# Editing a minibinder against the Nocardia protein NDR86_10420

A phenylalanine on a helix of NDR86_10420, a UPF0102 protein from Nocardia, anchors a site with two kinds of chemistry. Around its ring lie small and aliphatic side chains and a proline-containing loop, while beside them runs a band of positively charged arginines. A 91-residue minibinder starts with two helices laid across this surface.

Target sequence: MADKLALGAFGERLAARHLRAAGMRIVDRNWRCRYGELDLIARDAAVTAFVEVKTRTGLSFGRPAEAVTRAKQQRIRRLALLWLAEHPGPRRRIRFDVVSVLVLPDRPAVVEHLEAVF

Starting binder: MKGLAKIILRYFEREVKEVEEKLKDDEEDLDEIDLKDLIRDMRFYVAYFEAVLSSKPGSDLSEEERERARNLVAKAKMLIEELEARLKRKQ

A model of the two together, with the target as the first chain:
């Protein structure tokens, strides 16, 4: 239990680091309301990205992270609207991304950023 | 995952060094969003390793690695205080 929570939180840190290296700013993390949670919210001059982070371990031999289900996509879209209502500001396009983090024992983690996945 | 603490320790050490370098320059242009972000990352590592260090010696880290983690936690706590002081000056 504790190791799974730590792994997820670590993966989110690596995802945030990746987004910052790509020129984005992390404007919120682990935002919660009664309907669910958003993992990372990042922005640049043009875009606000709602980023789902998928962290896993072990070898997946070229296999990508599991796709976000249609039900989860709809939930994330609803949560994004709620977040935007609570955080007014300059208009930006919204985007829904996935960051996959594969944590490996003896080499750097593999971070894959999939932009505009849904 | 076996070895997770070792992996995270490597990243913690890198993060501490990078933040130390950023803070050596009093004129480093870190805004409120950047400062909050660094504080959250440092707090994650500190909390994680405090839990690891309070557990059974030798489980996930060698004694050498545990000593390194203790030193990094002490450094990170000092860095958090400095980051928080800078954040307060910007508010």
């Amino acid at each position: 239990m504790a190791d799974k929570l730590a792994l997820g939180a670590f993966g989110e840190r690596l995802a945030a680091r990746h987004l910052r290296a790509a020129g984005m700013r992390i404007v919120d993390r682990n935002w919660r309301c009664r309907y669910g949670e958003l993992d990372l919210i990042a922005r640049d001059a043009a875009v606000t990205a709602f980023v789902e982070v998928k962290t896993r371990t072990g070898l997946s031999f070229g296999r990508p992270a599991e796709a976000v289900t249609r039900a989860k996509q709809q939930r994330i879209r609803r949560l994004a609207l709620l977040w935007l209502a609570e955080h007014p500001g300059p208009r930006r396009r919204i985007r829904f991304d996935v960051v996959s983090v594969l944590v490996l024992p003896d080499r750097p983690a593999v971070v894959e950023h999939l932009e505009a996945v849904f | 995952m076996k070895g997770l603490a070792k992996i995270i320790l490597r990243y913690f050490e890198r993060e501490v060094k990078e933040v130390e370098e950023k803070l050596k320059d009093d004129e480093e242009d870190l805004d409120e969003i950047d400062l909050k972000d660094l504080i959250r990352d440092m707090r994650f590592y500190v909390a994680y390793f405090e839990a690891v260090l309070s557990s059974k010696p030798g489980s996930d880290l060698s004694e050498e690695e545990r000593e390194r983690a203790r030193n990094l936690v002490a450094k990170a706590k000092m860095l958090i205080e400095e980051l928080e002081a800078r954040l307060k000056r910007k508010q």

Nothing here is measured: the complexes are computed models, and each effect on binding is estimated from the modelled interface.

The binder's first helix meets target Phe10, Leu14, Arg17 and the stretch from Val103 to Ala109. Its second helix runs from target Arg25, past Arg29, Arg20 and Arg13, to Ala6. Every step edits the best design so far and is compared with it.

## Step 1: I7Q and D37S

Binder Ile7, in the first helix, packs against target Phe10, Val103 and Pro105. Binder Asp37, in the second, rests on target Arg20 and Ile26 and forms salt bridges with Arg20 and Arg29. They become glutamine and serine.

The predicted effect is neutral, and the starting design stays. Gln7 gives up Phe10 and Val103 but hydrogen bonds to the target backbone at Leu104 and Arg107, while Ser37 hydrogen bonds to Arg20 and Arg29. Either both exchanges are roughly even or one offsets the other.

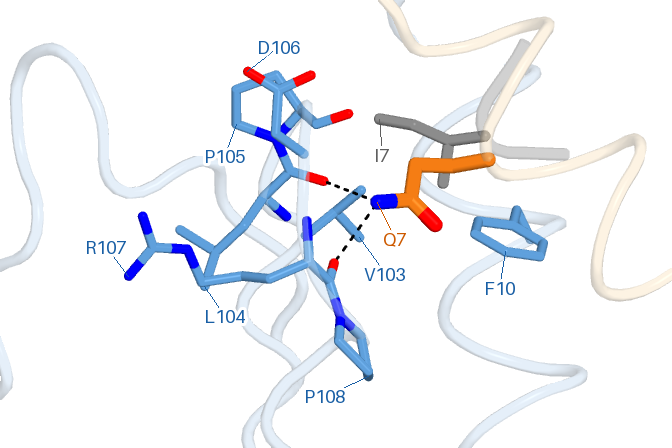
I7Q beside target Phe10 and Val103 to Pro108, with the old side chain in gray, the new one in orange and target residues in blue. Only one of the repeated predictions is pictured each time, with dashes for its possible hydrogen bonds; a bond that most other predictions lack is treated as absent in the text.

## Step 2: I7L, Y11F and F44E

Along with Ile7, two binder aromatics change. Tyr11 lies against target Phe10 and Leu14 and hydrogen bonds to the backbone of Ala109. Phe44, in the second helix, covers target Ala9, Phe10 and Arg13.

Together the edits have a strongly negative predicted effect and are discarded. The binder has no reliable modelled position, so there are no new contacts to read. All three residues bordered target Phe10, and disturbing them at once may be too much, but the blame cannot be divided.

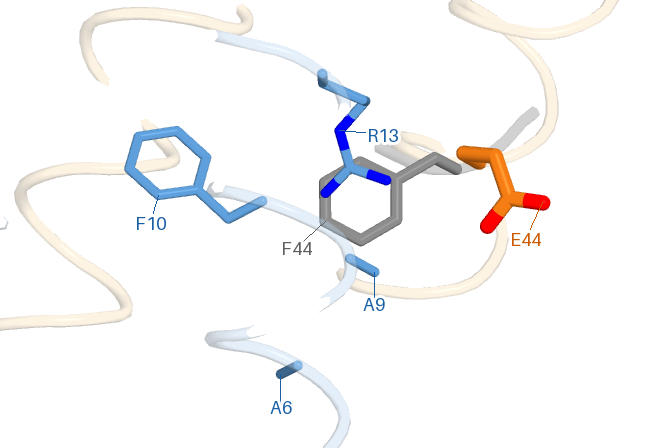
F44E with target Ala6, Ala9, Phe10 and Arg13.

## Step 3: E15F

Binder Glu15, in the first helix, forms a salt bridge with target Arg17. Phenylalanine replaces its charge with a ring.

This comes out neutral in the prediction and is not kept. Phe15 finds no lasting contact with the target. The lost bridge seems dispensable, perhaps because binder Glu18 also pairs with Arg17.

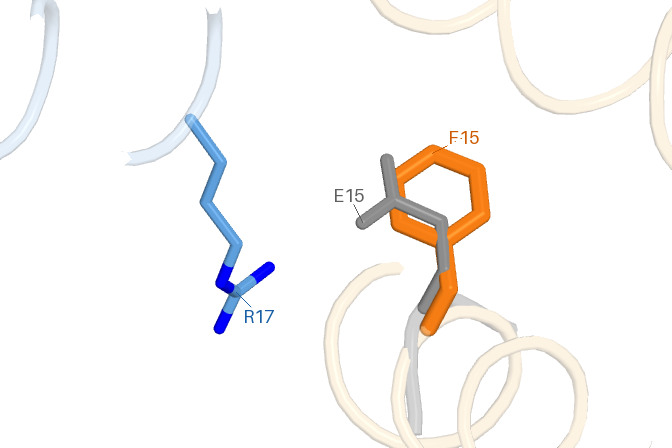
E15F with target Arg17.

## Step 4: M1Y, D37W and F44M

Binder Met1, ahead of the first helix, nestles against target Thr57, Val103, Leu104 and Pro105. It becomes tyrosine, while Asp37 loses its pairing with Arg20 and Arg29 to a tryptophan and Phe44, over Ala9, Phe10 and Arg13, becomes methionine.

The predicted effect is strongly negative, and the edits are dropped. The model cannot settle on a placement for the binder. A bulky indole between the arginines is a plausible cause, though either of the other edits could contribute.

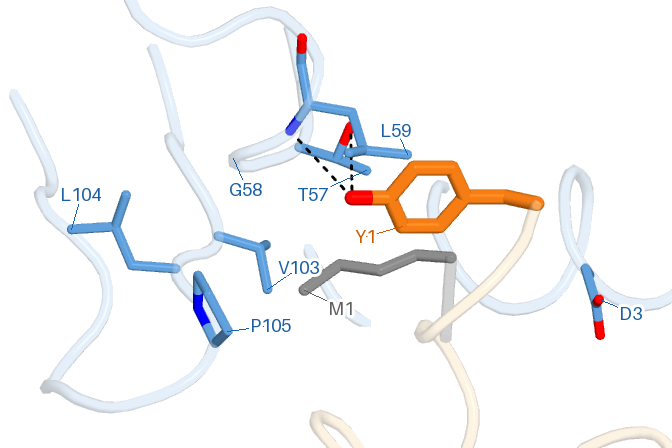
M1Y with target Asp3, Thr57 to Leu59 and Val103 to Pro105.

## Step 5: Y11F

This edit removes only the hydroxyl of binder Tyr11, the residue that touches target Phe10 and Leu14 and bonds to the Ala109 backbone.

For so small a change, the negative predicted effect is large, and tyrosine stays. Phe11 still packs against Phe10 and Leu14, but the hydrogen bond is gone. That bond probably fixes the first helix against the target loop, something a plain ring cannot do. Its loss could also account for much of step 2.

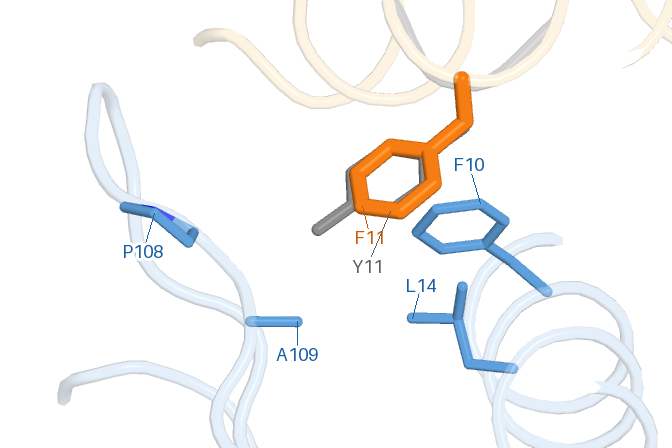
Y11F with target Phe10, Leu14, Pro108 and Ala109.

## Step 6: F44D

Aspartate replaces binder Phe44, whose ring spans target Ala9, Phe10 and Arg13.

Here the predicted effect is negative, so the edit is set aside. Asp44 touches only Arg13 and forms no salt bridge with it, and binder Asp41 loses its own bridge to that arginine. New contacts from binder Arg40 and Tyr45 do not compensate. A nearby arginine does not always call for an acid: this position appears to need nonpolar surface over Ala9 and Phe10.

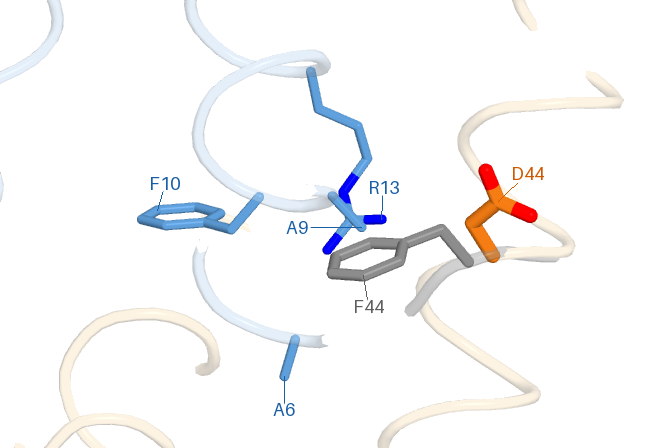
F44D with target Ala6, Ala9, Phe10 and Arg13.

## Step 7: Y11H and R14E

Histidine takes the place of binder Tyr11, with its Phe10 and Leu14 packing and its Ala109 bond. One turn along, binder Arg14, which sits near the like charge of target Arg17, becomes glutamate.

The pair has a negative predicted effect and is not carried forward. His11 keeps the packing but lacks the hydrogen bond, and Glu14 makes no stable contact with the target. The missing bond echoes step 5, although the two edits cannot be separated.

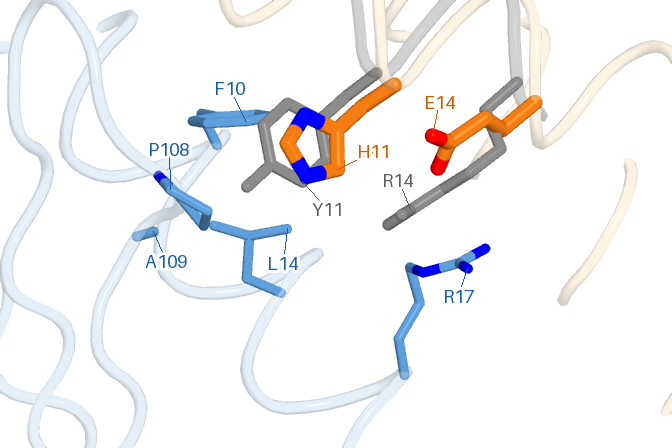
Y11H and R14E with target Phe10, Leu14, Arg17, Pro108 and Ala109.

## Step 8: D41R

Binder Asp41, in the second helix, forms salt bridges with target Arg13, Arg20 and Arg29. Arginine reverses its charge.

The result is a strongly negative predicted effect, and Asp41 remains. No dependable model of the complex emerges. Most likely the edit both removes the counter-charge of the arginine cluster and pushes a long, positive side chain into it.

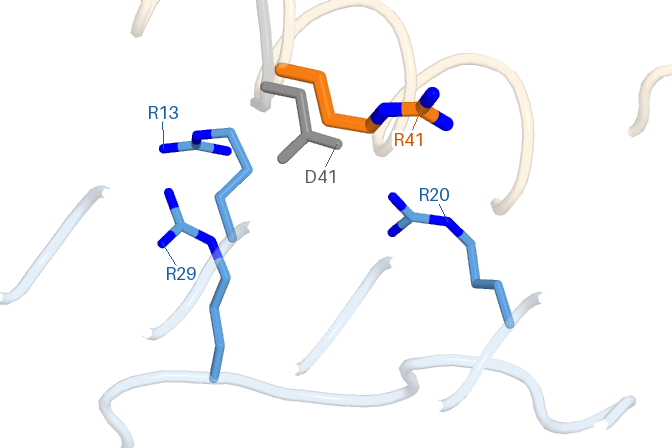
D41R with target Arg13, Arg20 and Arg29.

## Step 9: R10Y, R40K and F44W

Binder Arg10, in the first helix, only grazes target Arg107. Binder Arg40, in the second, lies against the like-charged target Arg29, and Phe44 covers Ala9, Phe10 and Arg13.

The predicted effect is positive, and this becomes the best design so far. Binder Tyr10 just brushes target Pro108. Lys40 still packs against Arg29 without the close approach of like charges, and Trp44 covers the same residues as phenylalanine with a larger ring. Less repulsion and broader packing are both plausible, but no single edit can claim the gain.

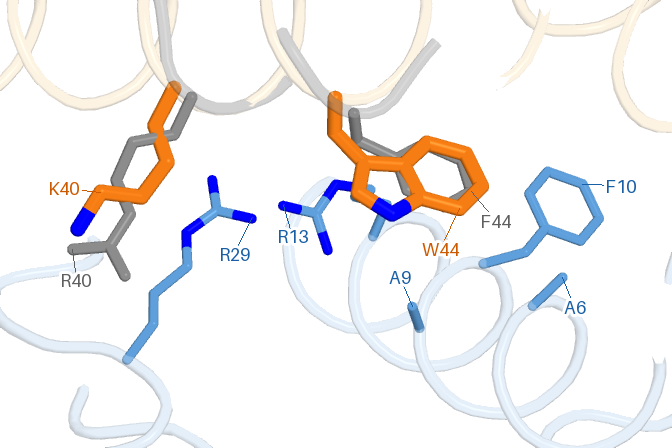
F44W and R40K with target Ala6, Ala9, Phe10, Arg13 and Arg29.

## Step 10: E18D

Binder Glu18, in the first helix, pairs with target Arg17. Aspartate shortens it by one carbon.

The predicted effect is neutral, and glutamate is retained. Asp18 makes the same salt bridge, presumably because the flexible arginine can reach either acid.

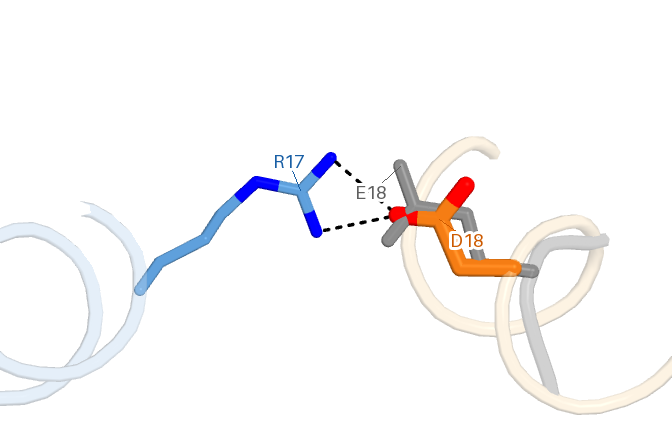
E18D with target Arg17.

## Step 11: Y11H and D34Q

Binder Tyr11, still against target Phe10 and Leu14 and bonded to Ala109, again becomes histidine. This time the accompanying edit puts glutamine at binder Asp34, a second-helix residue that forms a salt bridge with target Arg25.

With a positive predicted effect, both edits join the best design so far. His11 now makes the Ala109 backbone bond and packs against Pro108 and Ala109 as well as Phe10 and Leu14. Gln34 rests on Arg25, and binder Glu15 gains a bridge to target Arg20.

The credit cannot be split, but the contrast with step 7 is instructive. The same histidine can make or miss its bond depending on the surrounding sequence, and the outcomes at this position track that bond.

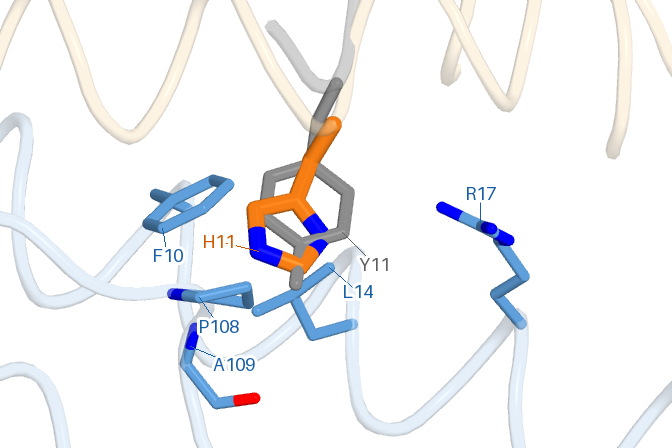
Y11H with target Phe10, Leu14, Arg17, Pro108 and Ala109.

## Step 12: Q34D and D37T

Binder Gln34, lying on target Arg25, reverts to aspartate. Binder Asp37, which touches Ile26 and bridges to Arg20 and Arg29, becomes threonine.

Overall the predicted effect is neutral, and neither edit is adopted. Asp34 is only faintly in contact with Arg20 and Arg25, Thr37 packs against Arg20, and binder Asp41 loses its bridge to Arg20. The contacts do not explain why these losses cost so little.

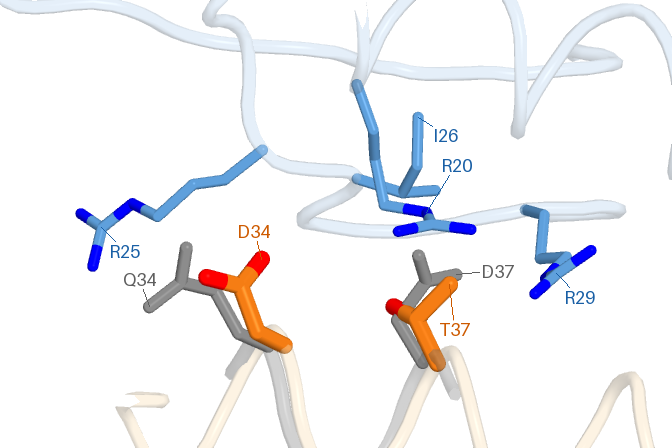
D37T and Q34D with target Arg20, Arg25, Ile26 and Arg29.

## Step 13: D37S

Serine now replaces binder Asp37 alone, removing the carboxylate that pairs with target Arg20 and Arg29.

The predicted effect is positive, and Ser37 enters the best design so far. It hydrogen bonds to both arginines and adds a bond from its own backbone to Arg29, while binder Asp31 gains packing against target Arg25. The small side chain may let the helix sit closer while still offering an oxygen to the arginines. Step 1 paired this edit with I7Q in an earlier sequence, and either difference could have masked the benefit.

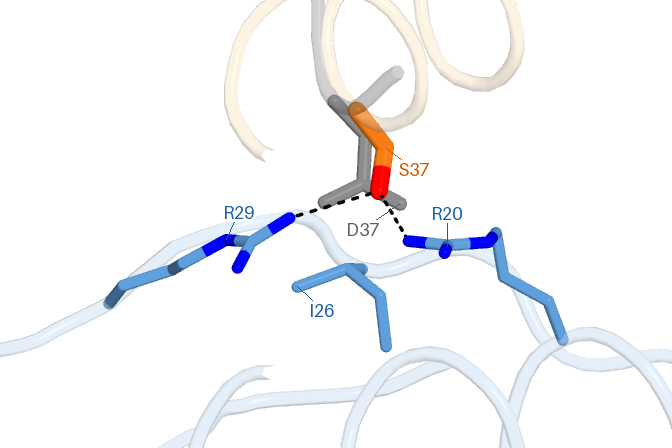
D37S with target Arg20, Ile26 and Arg29.

## Step 14: I7H

Binder Ile7, which now packs against target Phe10 and Val103, becomes histidine.

This edit is left behind, as its predicted effect is negative. His7 looks well connected: it keeps that packing, adds Pro108 and hydrogen bonds to the target backbone at Leu104, Arg107 and Ala109. Yet binder Met1 loses Leu104 and Pro105, and binder His11 no longer packs against Ala109. The ring may gain its contacts by displacing its neighbours, so an edit has to be judged across the whole interface.

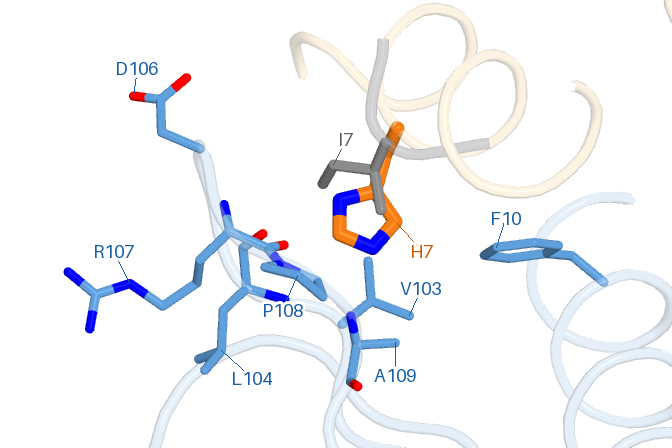
I7H with target Phe10, Val103, Leu104 and Asp106 to Ala109.

## Step 15: I7D

Aspartate replaces the same binder Ile7, between target Phe10 and Val103.

The predicted effect is negative and large, so isoleucine stays. Asp7 touches only Phe10, and binder His11 loses both its packing and its hydrogen bond with Ala109. A carboxylate is costly to bury among nonpolar groups and, unlike glutamine or histidine, cannot donate hydrogen bonds to the loop. The disturbance seems to spread to position 11.

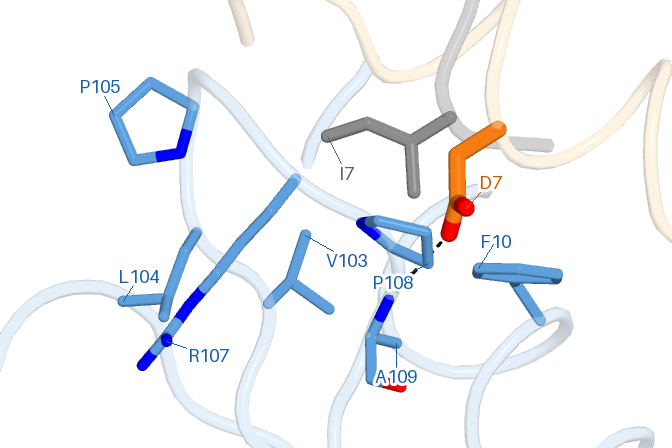
I7D with target Phe10, Val103 to Pro105 and Arg107 to Ala109.

## Step 16: S37A

Alanine removes the hydroxyl of binder Ser37, which hydrogen bonds to target Arg20 and Arg29.

A strongly negative predicted effect follows, and serine is kept. Ala37 scarcely reaches either arginine. Contacts also fall away along the first helix, where binder Ile7 loses Val103, His11 loses its Ala109 packing and Glu15 loses Arg20. Small size alone is evidently not enough, and the hydroxyl probably helps to position the whole binder.

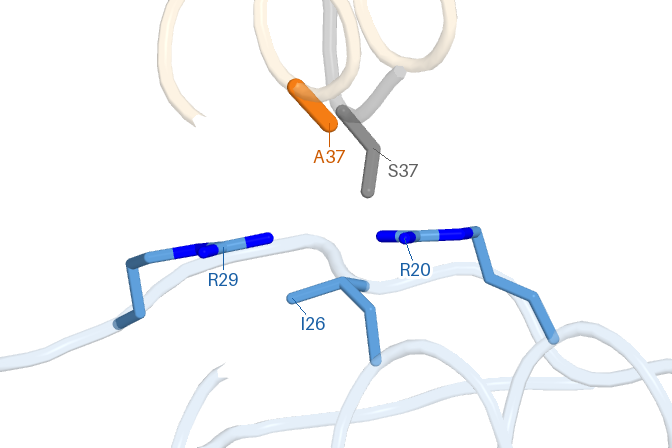
S37A with target Arg20, Ile26 and Arg29.

## The resulting design

The best design overall comes from step 13 and carries R10Y, Y11H, D34Q, D37S, R40K and F44W. Its interface is modelled with confidence, and its predicted binding is far better than that of the starting design.

Final binder: MKGLAKIILYHFEREVKEVEEKLKDDEEDLDEIQLKSLIKDMRWYVAYFEAVLSSKPGSDLSEEERERARNLVAKAKMLIEELEARLKRKQ

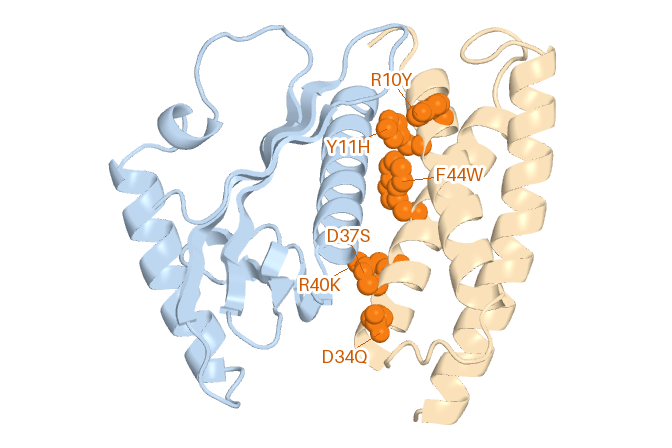
The whole final complex, with the target in pale blue, the binder in pale orange and the side chains that differ from the start as orange spheres.

## What this target wants from a binder

Around target Phe10, the predictions favor nonpolar packing held in place by a well-aimed hydrogen bond. Binder position 7 suits isoleucine, and position 44 a large aromatic such as phenylalanine or tryptophan. Position 11 needs a ring that also bonds to the Ala109 backbone, either tyrosine or, in a suitable setting, histidine.

At the arginine cluster, they favor aspartate at binder position 41 and serine at 37, where a small hydroxyl-bearing side chain does better than an acid. The pairings with target Arg17 are more forgiving, tolerating the loss of the acid at 15 or a shorter one at 18.

The predictions argue against arginine at 41, acids at 7 or 44, and stripping the hydrogen-bonding group from 11 or 37. They also warn against a side chain, like histidine at 7, that adds contacts of its own while its neighbours lose theirs.